A patch of strands and loops that displays prolines, aromatic rings and lysines side by side poses a mixed chemical problem: a binder has to cover nonpolar surface while accommodating the charges beside it. Here the patch belongs to a bacterial multi-ubiquitin domain-containing protein, and the binder is a 122-residue nanobody. All structures and outcomes below are computed, and none has been measured.

Target sequence: MSNEHAKNGNDFTPIIIDNKPYKAPKSPMTGSELRALAVPPIASDYELWLEMPGDDDDKIADNQAVELKPGMHFYSVLGQINPGASDGTL

Starting nanobody: QVQLQESGGGLVQAGGSLRLSCAVSGSFSRIEMSGWYRQAPGKQREFVASIFDDGDTSYRDSVKGRFTISRDNAKNTVYLQMNSLKPEDTAVYYCNADVKLSDDDGPEDLYWGQGTQVTVSS

Modelled complex:
């Protein structure tokens, strides 16, 4: 039985989308590119969000370029008119 | 169903080494990705290293060349070899793993350990 040791680091950014890991091949990536990276791709009726520990999460527009950092957590949510609206805390 | 347990943390002098272990136990088919994160008091949790089931790895820039992530598939254990430790490496280290629960196209989930403290004294 052998212990496996890691190979050299590779040129990608590891990210998480909907609790699944992905190898992002470049940075920055747009919201559209991130949607297409997911398997299955995130459909247009879902919103794409970036989790921001300690802050309000960011909704990612299709054209928005996101500078990727290792370990970023994205998630999808079925579209709503006012997700997280500050005046709608009821 | 799936549990992750970190070990190997402790107090070490600057320039020293530690080896962290993350044992994955429970009912599952395979681990598709594992990683290490760390959080110092008053700071955000930050990525340290990851390893995918195909052996591809990635590292935070500040640890490249000093830390090595590895995996023993027979033991379902992920390691972080930390060399040339600096006081700024002081943090609670957490492992995570993306785990496939069955061989067919069943669900997979991301699991986290409870953390192990690493303290590097100057």
């Amino acid at each position: 039985m052998s212990n496996e040791h890691a190979k050299n680091g590779n040129d990608f950014t590891p990210i998480i989308i909907d609790n699944k890991p992905y190898k992002a091949p470049k940075s920055p990536m747009t919201g559209s590119e991130l949607r297409a990276l997911a398997v299955p791709p995130i459909a247009s009726d879902y919103e794409l969000w970036l989790e921001m520990p300690g802050d309000d999460d960011d909704k990612i527009a299709d054209n928005q370029a996101v500078e990727l950092k290792p370990g970023m957590h994205f998630y999808s949510v079925l579209g709503q008119i006012n997700p997280g609206a500050s005046d709608g805390t009821l | 169903q799936v549990q992750l347990q970190e070990s190997g943390g402790g107090l070490v002098q600057a320039g020293g080494s530690l080896r962290l272990s993350c044992a994955v136990s429970g009912s599952f088919s395979r681990i598709e990705m594992s990683g290490w994160y760390r959080q110092a008091p008053g700071k955000q949790r930050e990525f340290v290293a990851s390893i995918f089931d195909d052996g591809d790895t990635s590292y935070r820039d500040s640890v490249k060349g000093r830390f090595t992530i590895s995996r023993d598939n027979a033991k379902n254990t992920v390691y972080l070899q930390m060399n040339s430790l600096k006081p700024e490496d002081t943090a609670v280290y957490y492992c995570n793993a993306d785990v496939k629960l069955s061989d067919d196209d069943g669900p997979e989930d991301l699991y986290w350990g409870q953390g192990t403290q690493v303290t590097v004294s100057s």

Numbering is sequential along each chain rather than following an antibody scheme, and residues belong to the nanobody unless marked as the target's. CDR1, CDR2 and CDR3 are its variable loops. Each mutant is made from, and compared with, the parent, meaning the best design so far.

What does D54W+S58K do? In CDR2, Asp54 forms a salt bridge with target Lys23, and Ser58 lies against target Phe12 and Pro14.

Result: The mutant ranks lower and cannot be placed reliably on the target. Losing the salt bridge and bringing a charge up to nonpolar rings could both contribute.

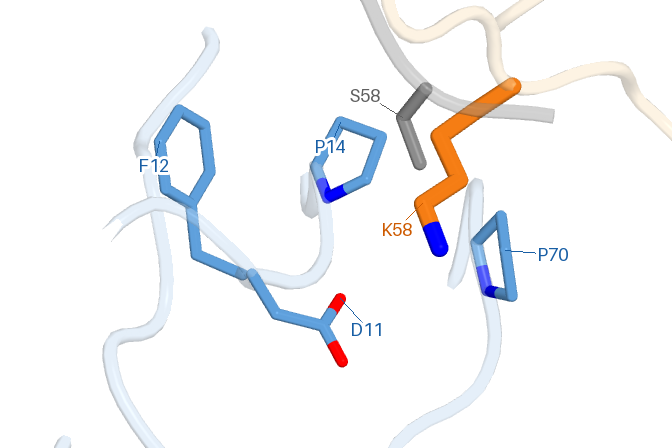
S58K near target Asp11, Phe12, Pro14 and Pro70, with the old side chain gray, the new one orange and target residues blue. In every panel, a dashed line is a polar contact in that particular model; only those that persist from model to model count as bonds in the text.

How does D56R+S58A fare? Asp56 pairs with target Lys23 and also contacts target Asn10 and Phe12, while Ser58 meets target Phe12 and Pro14.

Result: The predicted effect is negative, with no dependable binding geometry. Arginine may repel the lysine that aspartate attracts.

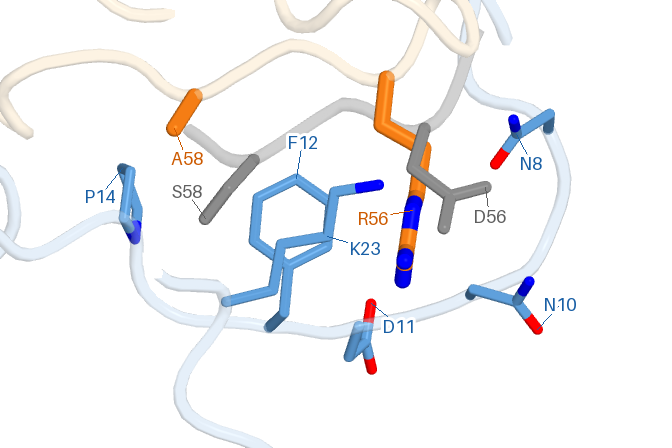
D56R+S58A beside target Asn10, Phe12, Pro14 and Lys23.

What about S50T+D54F? Ser50 in CDR2 only grazes target Pro14, and Asp54 offers its charge to target Lys23.

Result: This pair is predicted to impair binding. The complex is uncertain, but phenylalanine cannot keep the salt bridge, which is a plausible cost.

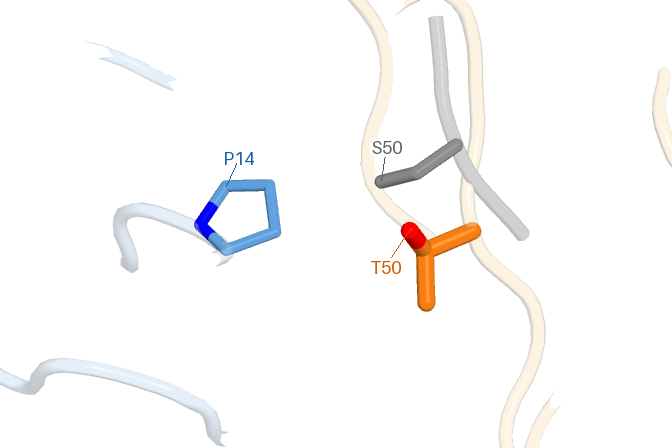
S50T next to target Pro14.

What follows from F52M+S58G? Phe52 in CDR2 rests against target Phe12, Pro14, Pro21, Tyr22 and Lys23, sharing the first two with Ser58.

Result: It ranks below the parent, without a convincing fit. Flexible methionine may substitute poorly for a flat ring, and glycine leaves no side chain for packing.

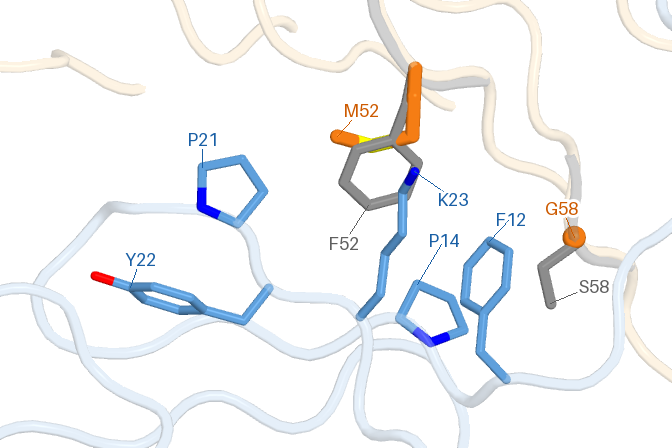
F52M+S58G overlaid on the parent's pose, with target Phe12, Pro14, Pro21, Tyr22 and Lys23.

Where does G55T+D56G rank? Gly55 brushes target Lys7, and Asp56 contacts target Asn10 and Phe12 while pairing with target Lys23.

Result: Lower, and its placement is unresolved. A salt bridge is removed, and moving the glycine may also alter how CDR2 turns.

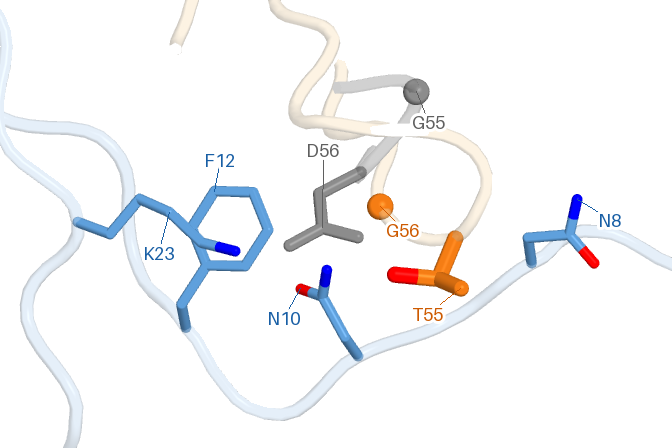
G55T+D56G with target Asn8, Asn10, Phe12 and Lys23.

What happens with E108Y+L110M? In CDR3, Glu108 lies along target Lys20, and Leu110 against target Ile16.

Result: The pair is predicted to improve binding, and this mutant becomes the parent. Tyr108 contacts target Asn19 as well as Lys20, whereas Met110 just skims target His73. The ring may offer a broader surface to the lysine's hydrocarbon stem, though the two changes cannot be credited separately.

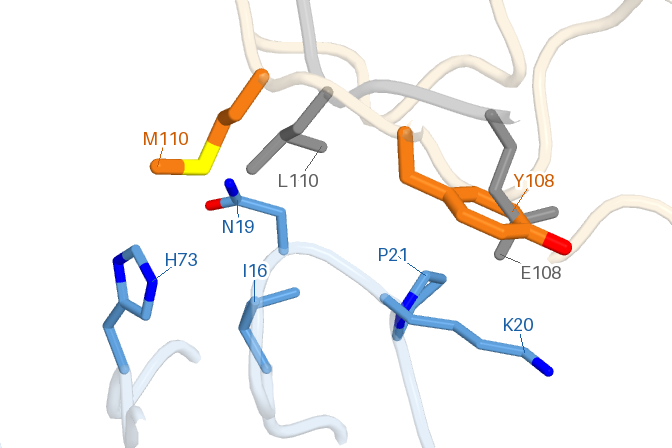
E108Y+L110M among target Ile16, Asn19, Lys20, Pro21 and His73.

How does F52Y+Y59R compare? Phe52 spans target Phe12, Pro14 and Pro21 through Lys23, while Tyr59 hardly reaches target Asn8.

Result: It ranks far lower, and no trustworthy complex emerges. The added hydroxyl may lack room or a polar partner, although arginine could share the blame.

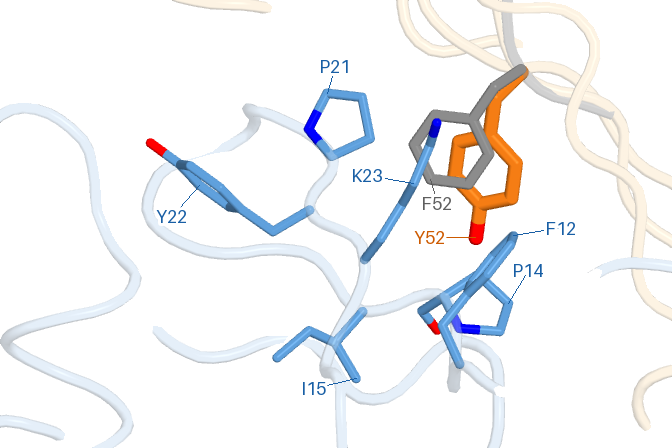
F52Y overlaid on the parent's pose, with target Phe12, Pro14, Ile15, Pro21, Tyr22 and Lys23.

What is the effect of S58K+Y108K? Ser58 now sits against target Pro14, and Tyr108 against target Asn19 and Lys20.

Result: The predicted effect is strongly negative, leaving the binding mode unclear. One new lysine would face nonpolar surface and the other a like charge, both probably unfavorable.

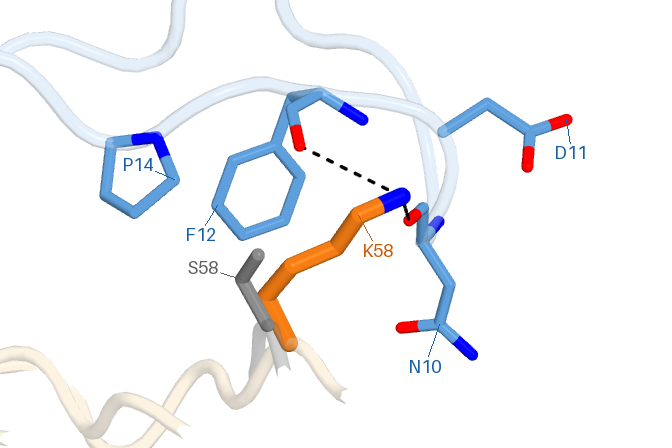
S58K beside target Asn10, Asp11, Phe12 and Pro14.

And F52L+Y108E? Phe52 covers the patch around target Pro14 and Pro21, and Tyr108 lies on target Asn19 and Lys20.

Result: These changes are predicted to impair binding greatly, with no reliable arrangement of the chains. Position 108 merely regains its starting residue, but losing both rings probably removes much of the packing.

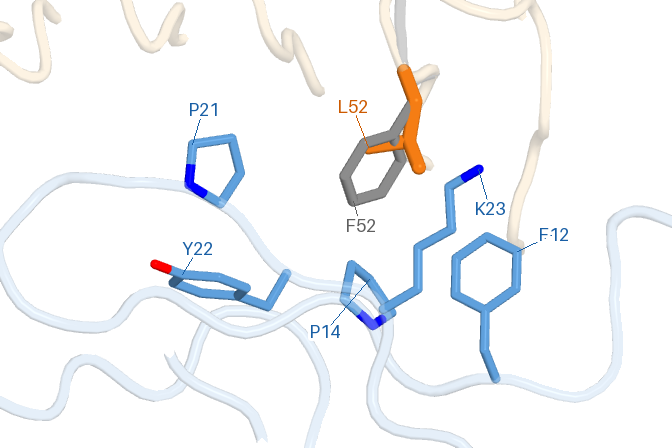
F52L overlaid on the parent's pose, with target Phe12, Pro14, Pro21, Tyr22 and Lys23.

What comes of F52W+D56Y? Phe52 and Asp56 both touch target Phe12 and Lys23, with the aspartate making a salt bridge to the lysine.

Result: The mutant ranks far below the parent and has no settled orientation. Tryptophan may be too large for this spot, and tyrosine gives up the negative charge.

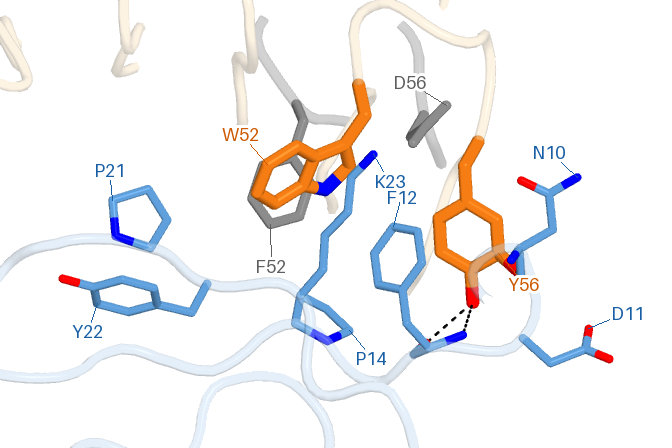
F52W+D56Y near target Phe12, Pro14, Pro21, Tyr22 and Lys23.

How does S58F+D105G fare? Ser58 contacts target Pro14, while Asp105 in CDR3 has no lasting contact with the target.

Result: The predicted effect is positive, and both changes are carried forward. Phe58 reaches target Phe12, Pro14 and Pro70, and Gly105 still has no steady partner. An aromatic face suits this cluster of nonpolar rings and is the likelier explanation, though glycine could act through loop shape.

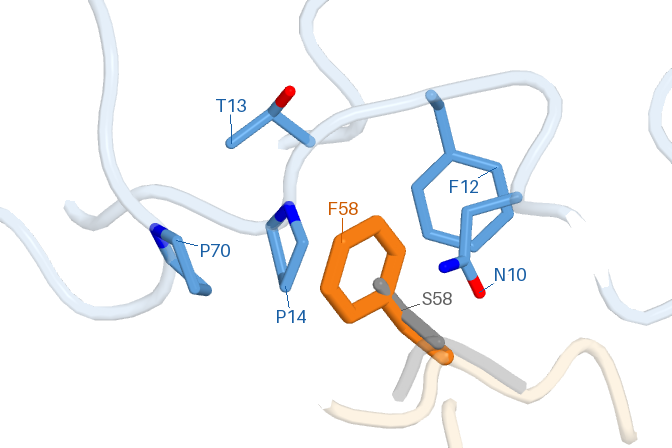
S58F with target Asn10, Phe12, Thr13, Pro14 and Pro70.

What does S50N+Y59H do? Ser50 lightly touches target Pro14, and Tyr59 has no consistent contact in this parent.

Result: It ranks much lower, with an uncertain interface. The parent's sparse contacts here do not explain so large a drop.

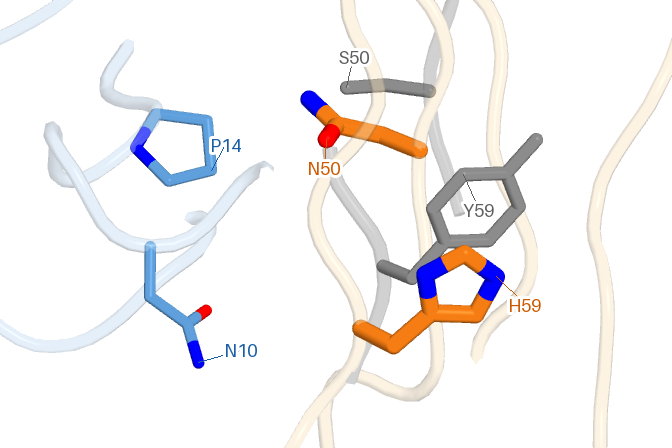
S50N+Y59H near target Asn10 and Pro14.

Where does M33F+D109E rank? Met33 in CDR1 leans on target Ile16 and Pro21, and Asp109 in CDR3 grazes target Asn19.

Result: Far lower, and the nanobody finds no well-defined position. A rigid ring may crowd a space that methionine fits, though the longer acid could also matter.

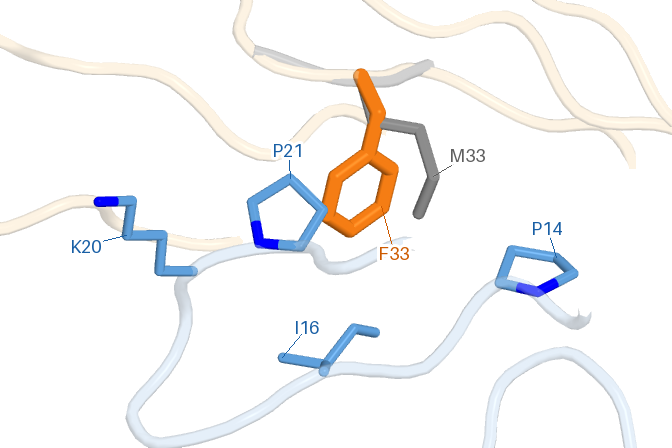
M33F overlaid on the parent's pose, with target Pro14, Ile16, Lys20 and Pro21.

What about D98R+Y108V? Asp98 in CDR3 abuts target Pro21, and Tyr108 contacts target Asn19 and Lys20.

Result: The pair is predicted to impair binding severely, and its contacts cannot be assigned. Arginine may be too bulky beside the proline, and valine too short to replace the ring.

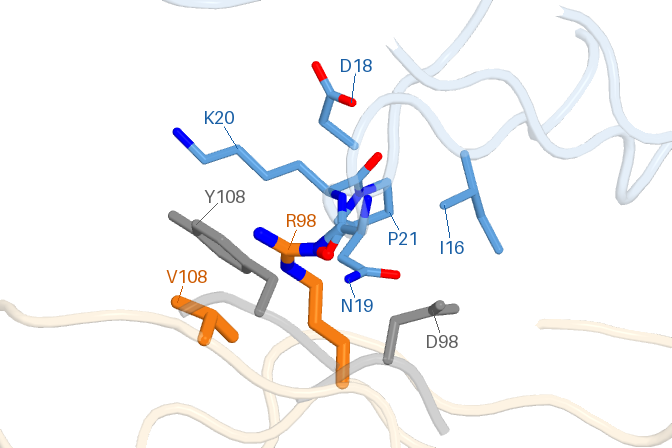
D98R+Y108V among target Ile16, Asp18, Asn19, Lys20 and Pro21.

What follows from D54K+Y59F? Asp54 pairs with target Lys23, while Tyr59 holds no steady contact.

Result: The predicted effect is large and negative, without a credible bound structure. Reversing the charge likely turns attraction into repulsion, and the role of the lost hydroxyl is unknown.

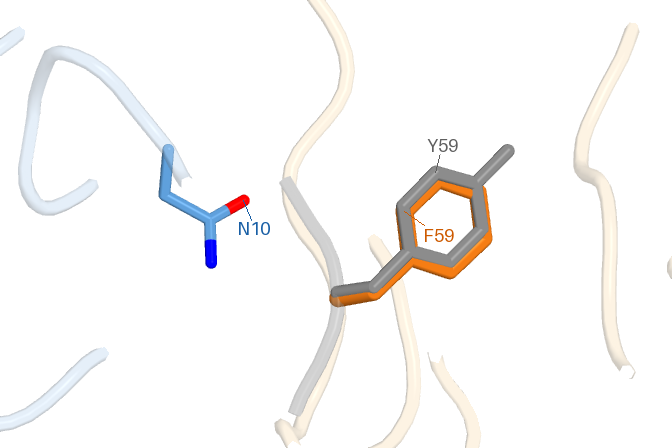
Y59F overlaid on the parent's pose, with target Asn10.

How does M33L+D98A compare? Met33 touches target Ile16 and Pro21, and Asp98 meets the same proline.

Result: This mutant ranks higher and takes over as parent. Leu33 and Ala98 both rest on target Pro21, while the contact from position 33 to target Ile16 lapses. Compact nonpolar groups plausibly suit the proline, since burying a carboxylate there costs hydration without supplying a charged partner.

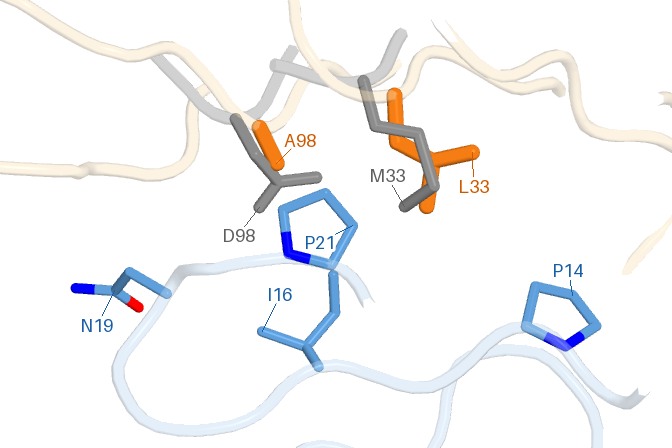
M33L+D98A beside target Pro14, Ile16, Asn19 and Pro21.

What happens with F52L+Y108W? Phe52 retains its broad contact around target Pro14 and Pro21. Tyr108 lies against target Asn19 and Lys20 and now makes a backbone hydrogen bond with that asparagine.

Result: The changes are predicted to impair binding sharply, and the fit becomes doubtful. Leucine probably covers less of the patch, and tryptophan either fails to compensate or adds a cost of its own.

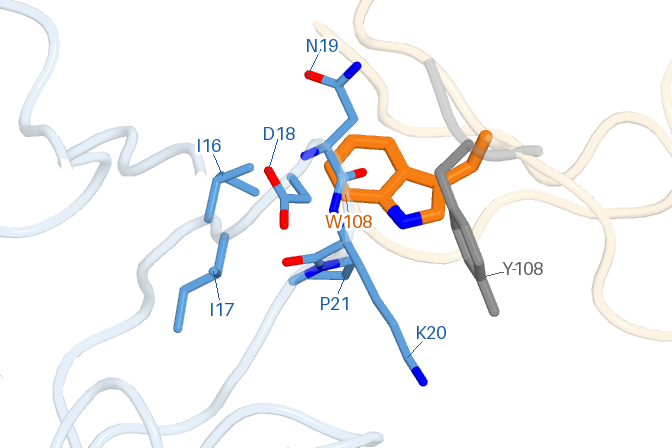
Y108W overlaid on the parent's pose, with target Ile16 through Pro21.

And E32D+Y108A? Glu32 in CDR1 contacts target Pro21, while Tyr108 hydrogen-bonds to target Asn19 and lies along target Lys20.

Result: It ranks far lower, with no secure placement. Both side chains shrink, so lost reach and packing are likely causes.

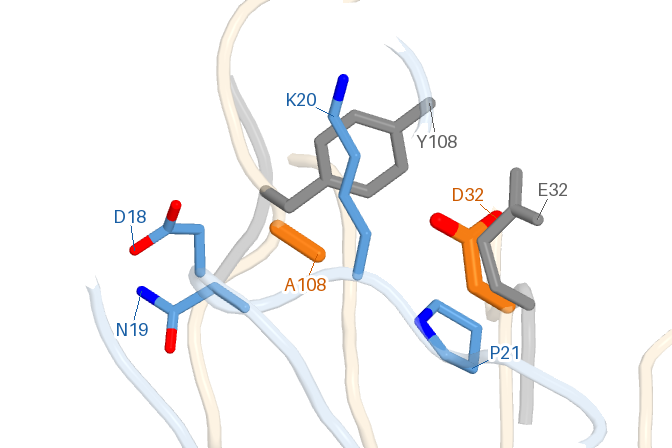
E32D+Y108A with target Asp18, Asn19, Lys20 and Pro21.

What is the effect of R30S+S34G? Neither Arg30 nor Ser34, both in CDR1, keeps a steady contact with the target.

Result: The predicted effect is positive, and both changes are kept. Ser30 and Gly34 also lack stable target partners, so contacts do not explain the gain.

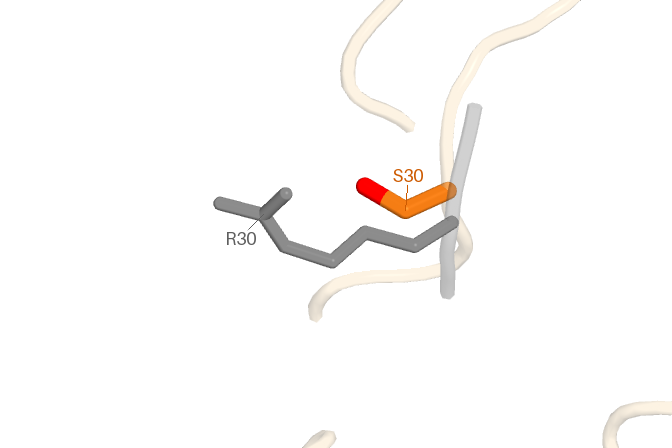
R30S, with no target residue close enough to be drawn.

That mutant is the best design overall. It carries R30S+M33L+S34G+S58F+D98A+D105G+E108Y+L110M, ranks far higher than the start and has a confidently predicted interface.

Final nanobody: QVQLQESGGGLVQAGGSLRLSCAVSGSFSSIELGGWYRQAPGKQREFVASIFDDGDTFYRDSVKGRFTISRDNAKNTVYLQMNSLKPEDTAVYYCNAAVKLSDDGGPYDMYWGQGTQVTVSS

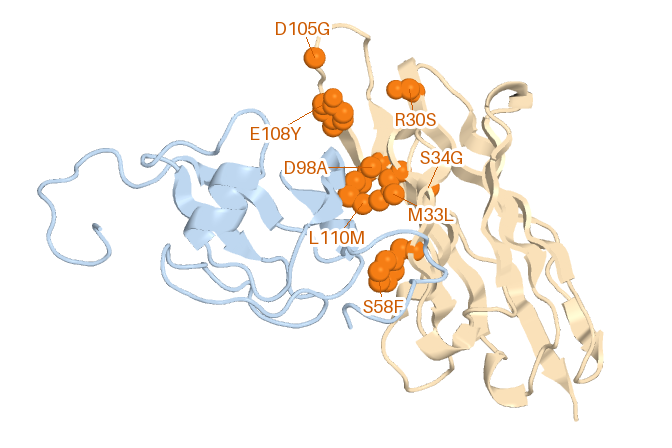
The whole final complex, with the target pale blue, the nanobody pale orange and side chains that differ from the start as orange spheres.

What does this target want from a binder? Because the changes come in pairs, preferences at single positions are inferences. In CDR2, the predictions favor Phe52 across the target's aromatic and proline surface, Phe58 against target Phe12, Pro14 and Pro70, and the acids Asp54 and Asp56 beside target Lys23. Framework Phe47 adds packing against target Pro70. Around target Pro21 they favor compact, nonpolar Leu33 and Ala98, with Glu32 retained. In CDR3 they favor Tyr108 along target Asn19 and Lys20, accompanied by Met110, which in the final model contacts target Ile16, Asn19 and His73.

The predictions disfavor mutants that replace Phe52 or Tyr108, even with other aromatics, or remove either acid facing target Lys23. They also argue against lysine, alanine or glycine at 58, phenylalanine at 33 and arginine at 98. Ser50 and Tyr59 are best left alone despite their scant contacts, since every mutant altering them ranks lower.